# Fitting a nanobody to Csm2

How does a protein grip a surface that is both oily and charged? This site on Csm2, a CRISPR system Cms protein from Methanobrevibacter, mixes valines and tyrosine rings with lysines and acids. A binder must cover the nonpolar parts without stranding charges away from water.

The target sequence: MASYRNQNKDNGEMKKITDEIKNCNMLKDIGIKKFVDVDDGYAYVVAENSKNLKTNQLRKFFAAIRKIEQKNSWDEIESEFYLIKPRMAVSVGRKKMPKPFYKLIMTCMEKVDIGSEEEKMENLKVFIEFFESIVAYHKYLYGE

The starting nanobody, of 112 residues: EVQLVESGGGLVQAGGSLRLSCVASGITVETSALAWYRQPPGNERDWVATIVPELTLYADSVKGRFTVSRDNAKNTLYLQMNSLEPEDTATYYCWDKKTNIWGQGTLVTVSS

Here is the predicted structure of the unmutated complex.
């Protein structure tokens, strides 16, 4: 049974995932299964611990991230990727995004811009699939 | 009572195709988080694919070859497997996240 029955412990699961990602060398090294597996992957746990984050907010940021995916090289991507950070910071300041979610995503993004261009693109693919999965599981859990 | 019943497994030559079915009762396939897993002989169960209402996700090893779909009128989940390889030999299970119920499995054997 997941340890999400106590509200005080929900921040612990987000922090644990954030710390595990922070300790990896780069995002692709963790592997896609760990991020997206519906049984016990990070995305499902993050969605469970983000009830206060509205699905429309998640979809807004995912739309921005998906536009980045359509580009073919890190040179084309880099400036758009970098601009995601201040956009999320504004949402935190307006109390529309919980701080644990913001910290998690910032930690992930630090692990994308590492390595060769090929490795950065692989990290980006994992990040995008992770975020997409969070959105999908969030809608499944809290949507109609 | 929730039940998931898989069918469609069998023996197929490498390069061939099979379609697996998972007939559900007690849950609504259209709105469920469902997954396909497989267990190769003598190995651990491995994730194949997940479907939620607006997204399908695949393991890298099957991406481009396998497709998950639903028939909501028949309350049935499908796994279309194309370009099969001997490494795809396994017992295939469907699984419902909410209830943690597994089907009985259907064996797929891919011969060279």
């Amino acid at each position: 049974m997941a340890s999400y029955r106590n509200q005080n412990k929900d921040n612990g699961e987000m922090k644990k995932i954030t710390d595990e990602i922070k300790n990896c060398n780069m995002l692709k090294d963790i592997g896609i299964k760990k991020f997206v597996d519906v049984d016990d992957g990070y995305a499902y746990v993050v969605a469970e611990n983000s009830k206060n984050l509205k699905t429309n907010q998640l979809r807004k940021f995912f739309a921005a991230i998906r536009k980045i995916e359509q580009k073919n090289s890190w040179d084309e991507i880099e400036s758009e990727f970098y601009l995601i950070k201040p956009r999320m910071a504004v949402s935190v300041g307006r109390k529309k995004m919980p701080k644990p979610f913001y910290k998690l995503i910032m930690t992930c993004m630090e692990k994308v811009d590492i390595g060769s261009e090929e490795e950065k693109m692989e990290n980006l693919k994992v990040f995008i699939e992770f975020f997409e999965s969070i959105v999908a599981y969030h809608k499944y859990l809290y949507g109609e | 009572e929730v039940q998931l019943v898989e069918s469609g497994g069998g023996l197929v030559q490498a390069g061939g195709s099979l379609r697996l079915s998972c007939v559900a009762s007690g849950i609504t396939v259209e709105t469920s988080a469902l997954a396909w897993y497989r267990q190769p002989p003598g190995n651990e169960r491995d994730w194949v694919a997940t479907i939620v209402p607006e997204l399908t996700l695949y393991a890298d090893s099957v991406k481009g070859r396998f497709t998950v779909s639903r028939d909501n009128a028949k309350n049935t989940l499908y796994l279309q497997m194309n370009s099969l390889e001997p490494e795809d030999t396994a017992t295939y299970y469907c699984w419902d996240k909410k209830t943690n119920i597994w089907g009985q499995g259907t064996l797929v054997t891919v011969s060279s």

Numbering is sequential along each chain, with no antibody scheme. Every structure and outcome here is a computed estimate, and none is a measurement. Each trial is compared with the parent sequence, the best design up to that point.

## Trial 1: Val52→Tyr/Lys98→Trp

The binder's Val52, in CDR2, rests against target Tyr137, while Lys98, in CDR3, grazes target Tyr140. Would these substitutions improve our starting hit?

Prediction: No, a large setback. No reliable pose emerges. Tyrosine may crowd the target helix, but either ring could be responsible.

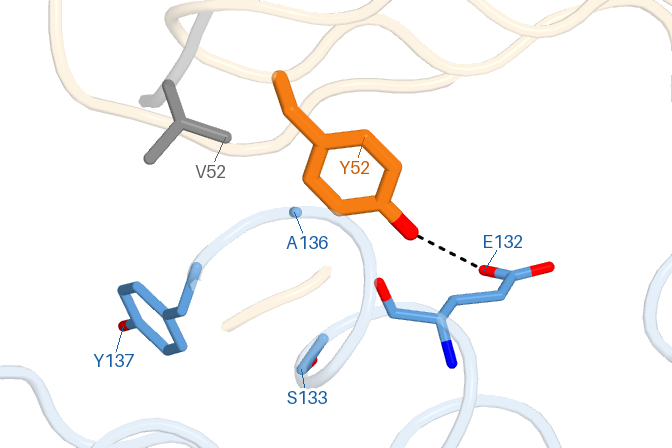
Val52→Tyr near target Ala136 and Tyr137, with the old side chain gray, the new one orange and target residues blue. Each close-up shows one of several predicted models, with close polar atoms joined by dashes; only those that persist from model to model count as bonds in the text.

## Trial 2: Glu54→Asp/Lys98→Thr

Glu54, in CDR2, forms salt bridges with target Arg59 and Lys139; Lys98 brushes target Tyr140. Does predicted binding go up, go down or stay flat?

Prediction: Down. Asp54 keeps only the Lys139 bridge, and Thr98 still just brushes Tyr140. The shorter acid may pay for leaving water with less in return, though threonine could share the blame.

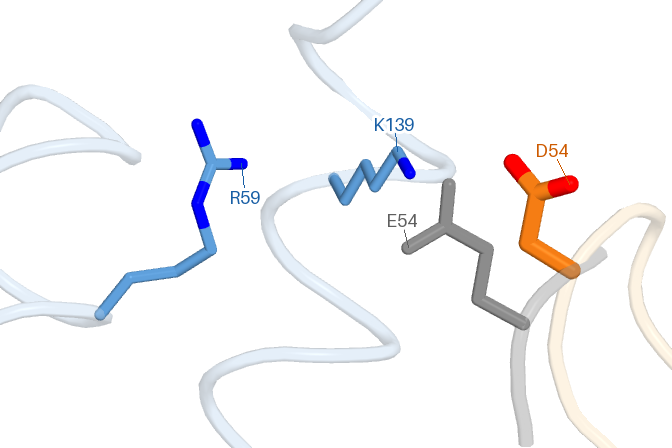
Glu54→Asp with target Arg59 and Lys139.

## Trial 3: Ala33→Tyr/Leu57→Tyr

The binder's Ala33, in CDR1, lies against target Tyr140. Leu57, in CDR2, skims target Val36, Ser133 and Tyr137. Do two tyrosines disrupt the modelled association?

Prediction: Yes, severely. The variant has no dependable placement, perhaps because at least one ring lacks room.

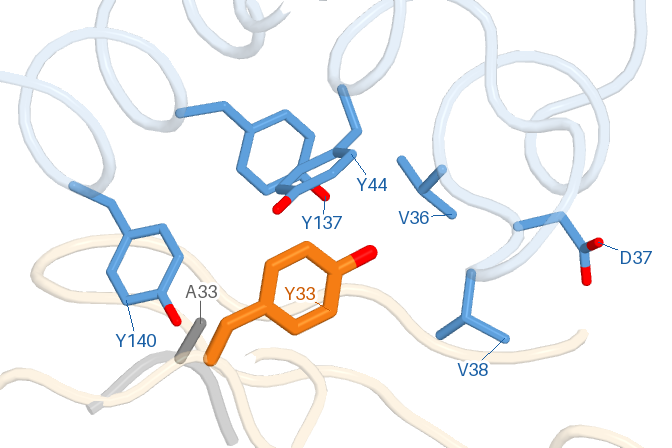
Ala33→Tyr among target Val38, Tyr44, Tyr137 and Tyr140.

## Trial 4: Ala33→Thr/Leu57→Val/Lys98→Arg

Again, Ala33 meets target Tyr140, Lys98 grazes it, and Leu57 skims target Val36, Ser133 and Tyr137. A colleague asks you to check: should this version bind better than the parent sequence?

Prediction: No, it is a much poorer binder. The pose is again uncertain. Threonine and valine branch close to the backbone and may fit awkwardly, but no substitution is tested alone.

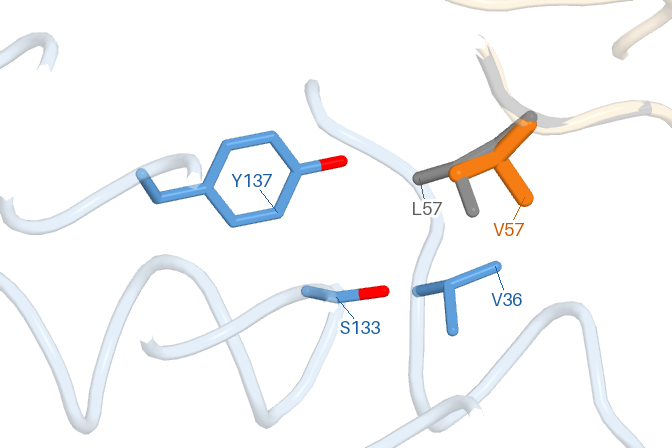
Leu57→Val, laid onto the parent sequence's pose, with target Val36, Ser133 and Tyr137.

## Trial 5: Thr31→Arg/Leu55→His

Thr31, in CDR1, hardly reaches target Tyr140; Leu55, in CDR2, sits on target Glu132 and Ala136. What happens to the predicted interaction?

Prediction: Nothing notable; it holds. His55 keeps both contacts and hydrogen-bonds to Glu132, Arg31 stays peripheral, and binder Val52 gains Tyr140. The new bond may merely replace bonds to water. The parent sequence stays.

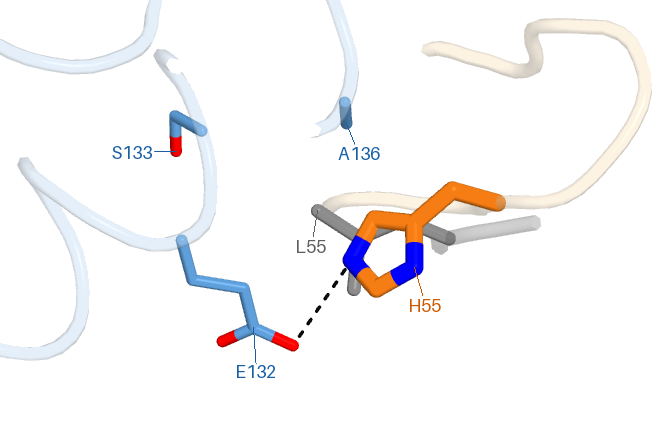
Leu55→His beside target Glu132, Ser133 and Ala136.

## Trial 6: Glu54→Ser/Lys98→Gly

Glu54 pairs with target Arg59 and Lys139, and Lys98 grazes target Tyr140. Would this variant be expected to bind better or worse?

Prediction: Better, so it becomes the parent sequence. Both salt bridges vanish: Ser54 only brushes Ala136 and Lys139, and Gly98 brushes Tyr140. The contacts do not explain the gain. Exposed salt bridges can be worth little, and losing the lysine may help.

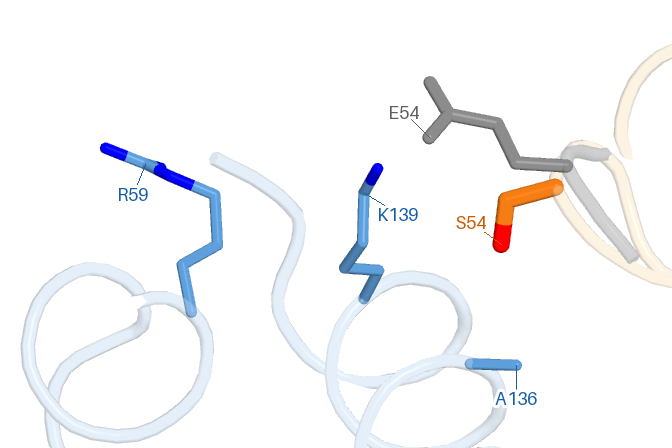
Glu54→Ser with target Arg59, Ala136 and Lys139.

## Trial 7: Ala33→Val/Leu57→Pro/Lys97→Gly

Ala33 touches target Tyr140, and Leu57 target Val36. Lys97, in CDR3, lies along target Val38 and Tyr44 and hydrogen-bonds to the Asp39 backbone. Would this variant improve on the parent sequence?

Prediction: No, a major setback. No credible pose remains. Glycine removes a side chain that both packs and bonds, and proline may distort CDR2; valine's share is unknown.

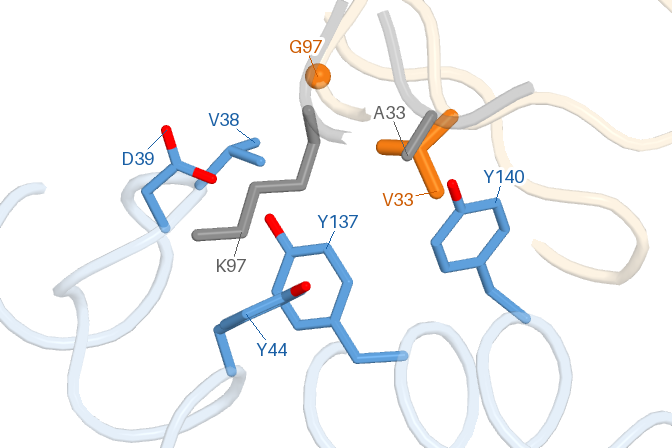
Lys97→Gly and Ala33→Val near target Val38, Asp39, Tyr44 and Tyr140.

## Trial 8: Ala33→Leu/Pro53→Leu

Ala33 rests on target Tyr140, while Pro53, in CDR2, has no steady partner. Is predicted binding up, down or flat?

Prediction: Up, by a large margin, and both leucines are carried forward. Leu33 reaches target Val38, Tyr44, Tyr137 and Tyr140, Leu53 meets Lys139, and binder Val52 gains Tyr140. Binder Thr50 loses target Val38, and Trp95 and Lys97 lose contacts with target Asp39. Leu33 plausibly fills a nonpolar hollow while Leu53 covers the lysine's hydrocarbon stem, but their contributions cannot be separated.

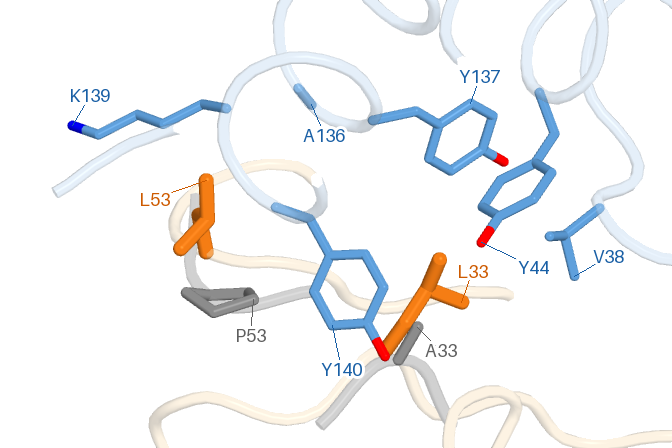
Ala33→Leu and Pro53→Leu with target Val38, Tyr44, Tyr137, Lys139 and Tyr140.

## Trial 9: Ser32→Arg/Gly98→Lys

The binder's Ser32, in CDR1, and Gly98 both lie at the fringe of target Tyr140. Do these substitutions disrupt the modelled association?

Prediction: Yes, badly. Both new side chains still only graze Tyr140, so contacts offer no explanation. Added positive charge or altered loop shape might be the cost.

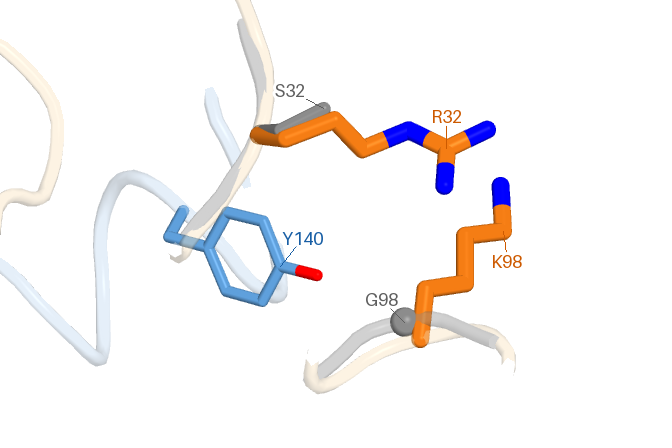
Gly98→Lys and Ser32→Arg near target Tyr140.

## Trial 10: Leu33→Arg/Val52→Ile

Leu33 nestles among target Val38, Tyr44, Tyr137 and Tyr140, and Val52 shares the last two. Is this version expected to be the better binder?

Prediction: No, it is far poorer. It finds no trustworthy pose. Burying arginine's charge in a nonpolar hollow is the likelier cause, though isoleucine may add crowding.

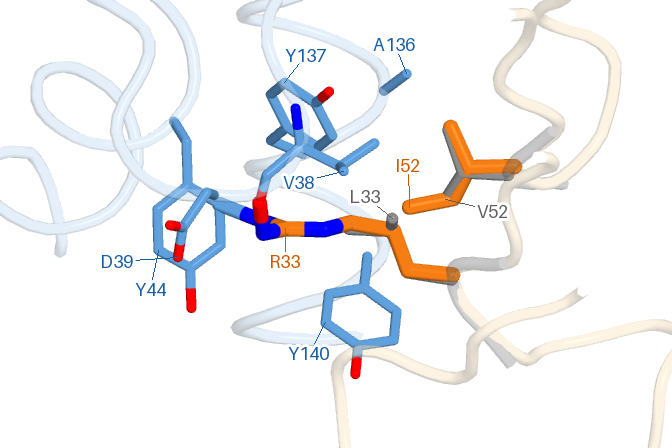
Leu33→Arg and Val52→Ile with target Val38, Tyr44, Tyr137 and Tyr140.

## Trial 11: Thr56→Pro/Ala59→Thr/Trp95→Asn

The binder's Thr56 and Ala59, in CDR2, make no lasting target contact; Trp95, in CDR3, leans on target Val38. What do these substitutions do to the predicted interaction?

Prediction: They tighten it, giving a new parent sequence. Thr59 meets target Lys33, while Pro56 and Asn95 have no steady partners. Binder Trp47 and Thr50 gain target Val38, and binder Tyr37 moves its hydrogen bond from target Asp37 to Asp39. Leu33 loses target Tyr44, and Val52 loses target Tyr140. Removing tryptophan may let the framework settle and proline may stiffen CDR2, but the credit belongs to the set.

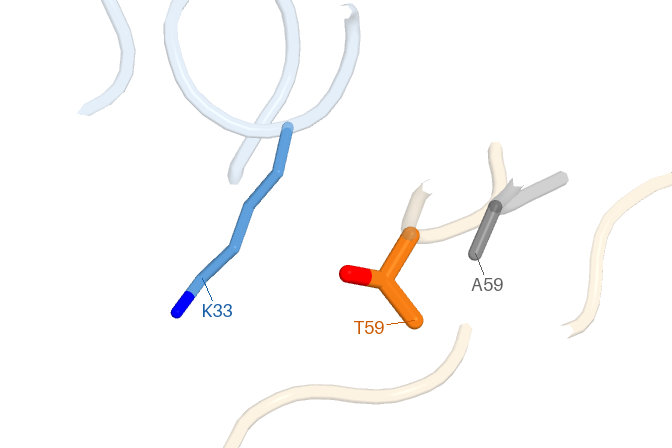
Ala59→Thr beside target Lys33.

## Trial 12: Leu55→Ile/Leu57→Asp/Tyr58→Gln

In CDR2, Leu55 covers target Glu132 and Ala136, Leu57 now presses on target Val36, Ser133 and Tyr137, and Tyr58 skims target Ile32 and Val36. Should the variant bind better or worse?

Prediction: Much worse. No convincing pose forms. Aspartate probably suits leucine's largely nonpolar seat poorly, although the other substitutions may contribute.

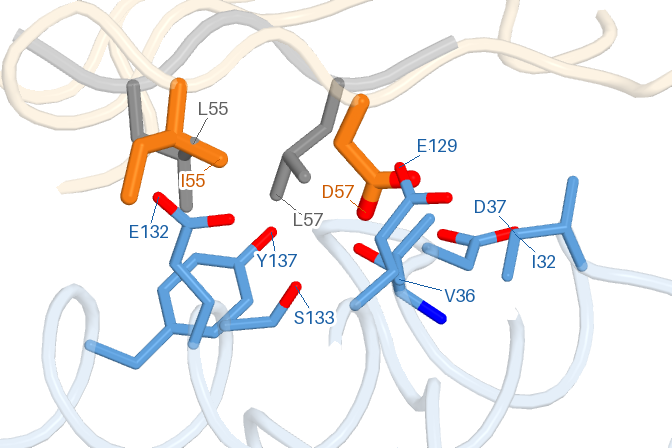
Leu55→Ile and Leu57→Asp, laid onto the parent sequence's pose, near target Val36, Glu132 and Tyr137.

## Trial 13: Val52→Pro/Leu55→Trp/Gly98→Asp

Val52 contacts target Ala136 and Tyr137, Leu55 contacts target Glu132 and Ala136, and Gly98 grazes target Tyr140. Would this variant improve our hit?

Prediction: No, a steep setback. Pro52 keeps valine's partners, Trp55 trades Glu132 for target Phe62, Asp98 hydrogen-bonds to Tyr140, and binder Leu53 gains Tyr140 too. Strain in CDR2 may outweigh these added contacts.

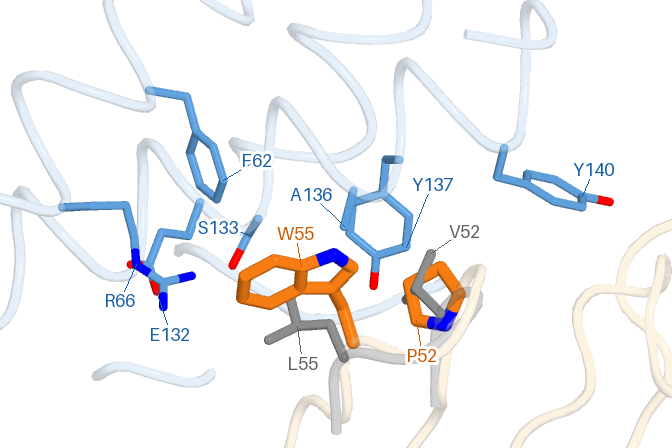
Leu55→Trp and Val52→Pro with target Phe62, Glu132, Ala136 and Tyr137.

## Trial 14: Thr59→Trp/Gly98→Met

The binder's Thr59 rests on target Lys33, and Gly98 hardly meets target Tyr140. Up, down or flat for predicted binding?

Prediction: Down. Trp59 keeps Lys33, Met98 and Leu53 settle against Tyr140, and Lys97 regains its bond to the target's Asp39 backbone. However, binder Asp60 loses target Gly31, so the bulky ring may be displacing its neighbor.

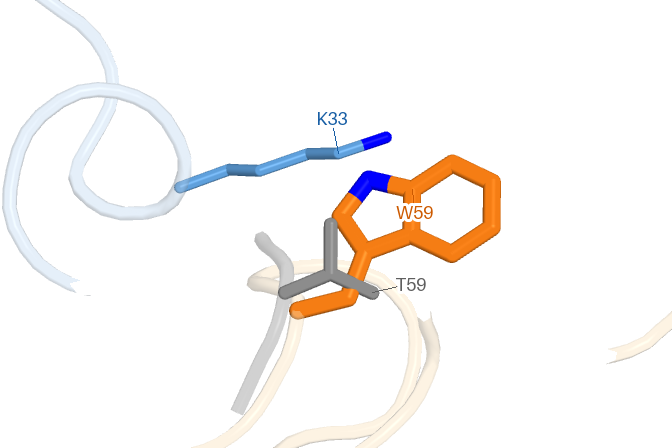
Thr59→Trp beside target Lys33.

## Trial 15: Thr31→Ile/Thr50→Val

Thr31 brushes target Tyr140, and Thr50, in CDR2, sits against target Val38. Is the modelled association disrupted?

Prediction: No, it is essentially unaffected, and the parent sequence stays. Both contacts persist. Valine mimics threonine's shape, suggesting that the hydroxyl at 50 matters little.

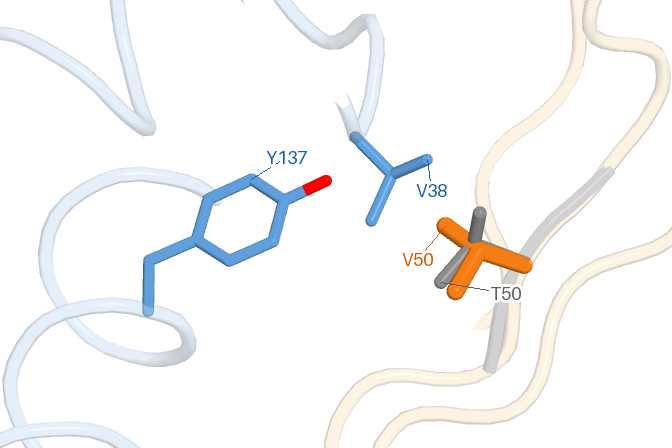
Thr50→Val with target Val38 and Tyr137.

## Trial 16: Ser54→Arg/Leu55→Ile/Leu57→Glu

Ser54 has no steady partner. Leu55 lies on target Glu132 and Ala136, and Leu57 on target Val36, Ser133 and Tyr137. Would you tell a colleague to expect a better binder?

Prediction: No, a far poorer one. The placement becomes unreliable. An acid at 57, near target Glu129 and Glu132, is again suspect, but Ile55 accompanies both acids and Arg54 may repel target Lys139.

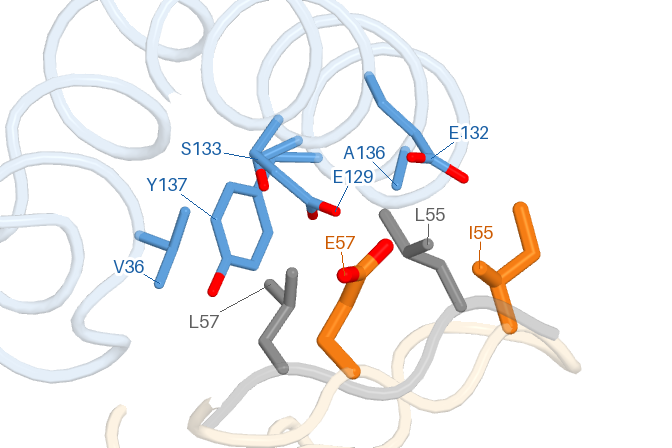
Leu57→Glu and Leu55→Ile near target Val36, Glu129, Glu132 and Tyr137.

## Trial 17: Ala35→Val/Leu53→Pro/Leu55→Val

Ala35, in CDR1, grazes target Val38; Leu53 lies on target Lys139, and Leu55 on target Glu132 and Ala136. What becomes of the predicted interaction?

Prediction: It loosens greatly. Val35 presses on Val38, Pro53 meets Ala136 and Lys139, and Val55 keeps leucine's partners. Binder Val52 gains target Tyr140 and Lys97 forms a salt bridge with target Asp39, but Thr50 loses Val38 and Lys97 loses target Tyr44. Val35 may displace better packing, or the shorter CDR2 residues may cover less surface.

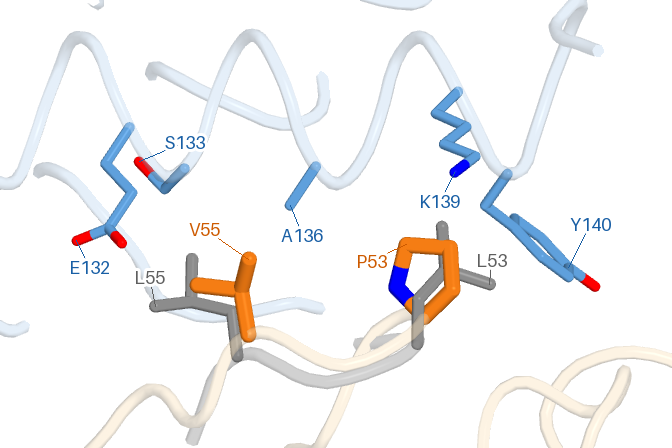
Leu55→Val and Leu53→Pro with target Glu132, Ala136 and Lys139.

## Trial 18: Leu33→Phe/Thr50→Ser

Leu33 contacts target Val38, Tyr137 and Tyr140, and Thr50 also meets Val38. Is the variant expected to bind better or worse?

Prediction: Far worse. Phe33 adds target Tyr44, while Ser50 scarcely reaches Val38. Binder Tyr37 gains Val38 and Val52 gains Tyr140, but Asp60 loses its hydrogen bond to the target's Lys33 backbone. The ring may shift the binder, and serine may leave a gap.

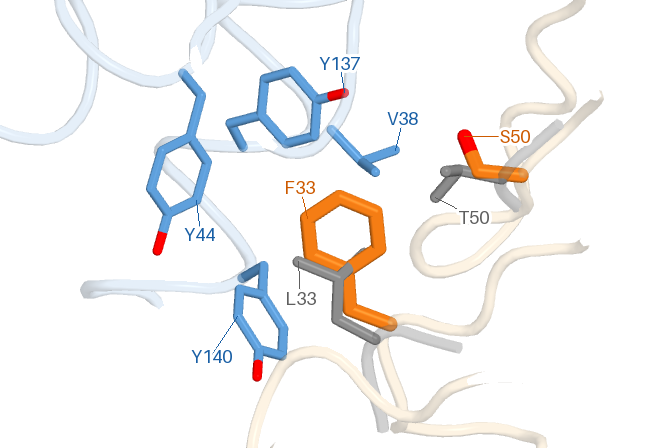
Leu33→Phe and Thr50→Ser with target Val38, Tyr44, Tyr137 and Tyr140.

## What this target wants

The best design comes from trial 11 and carries Ala33→Leu/Pro53→Leu/Glu54→Ser/Thr56→Pro/Ala59→Thr/Trp95→Asn/Lys98→Gly. It has a confidently modelled interface and is predicted to bind far better than the start.

Its sequence: EVQLVESGGGLVQAGGSLRLSCVASGITVETSLLAWYRQPPGNERDWVATIVLSLPLYTDSVKGRFTVSRDNAKNTLYLQMNSLEPEDTATYYCNDKGTNIWGQGTLVTVSS

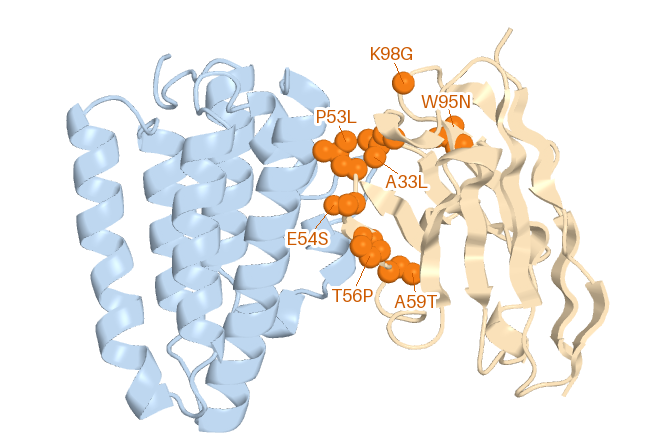
The final complex, with the target pale blue, the binder pale orange and side chains that differ from the start as orange spheres.

The predictions favor medium-sized nonpolar side chains at the center: binder Leu33 against target Val38, Tyr137 and Tyr140, with Val52, Leu53 and Leu57 along the target's helical face. Binder position 55 accepts leucine or histidine over target Glu132 and Ala136, and position 50 accepts threonine or valine against target Val38.

Around this center, the favored design uses binder Trp47 across target Lys33 and Val36 to Val38, and Lys97 along target Val38 and Tyr44. Binder Asp46, Thr59 and Asp60 gather around target Lys33, while binder Tyr37 and Lys63 pair with target Asp39 and Glu129, respectively. Most of these supporting positions are never varied, so their importance is inferred from the structure.

The predictions also favor small, uncharged residues at binder positions 54 and 98. They argue against charge at 33 or 57, rings at 33 or 52, and shortened branched residues at 55, although every such lesson comes from combined substitutions. Extra contacts alone are a poor guide: the modelled site seems to reward side chains that fit without displacing their neighbors.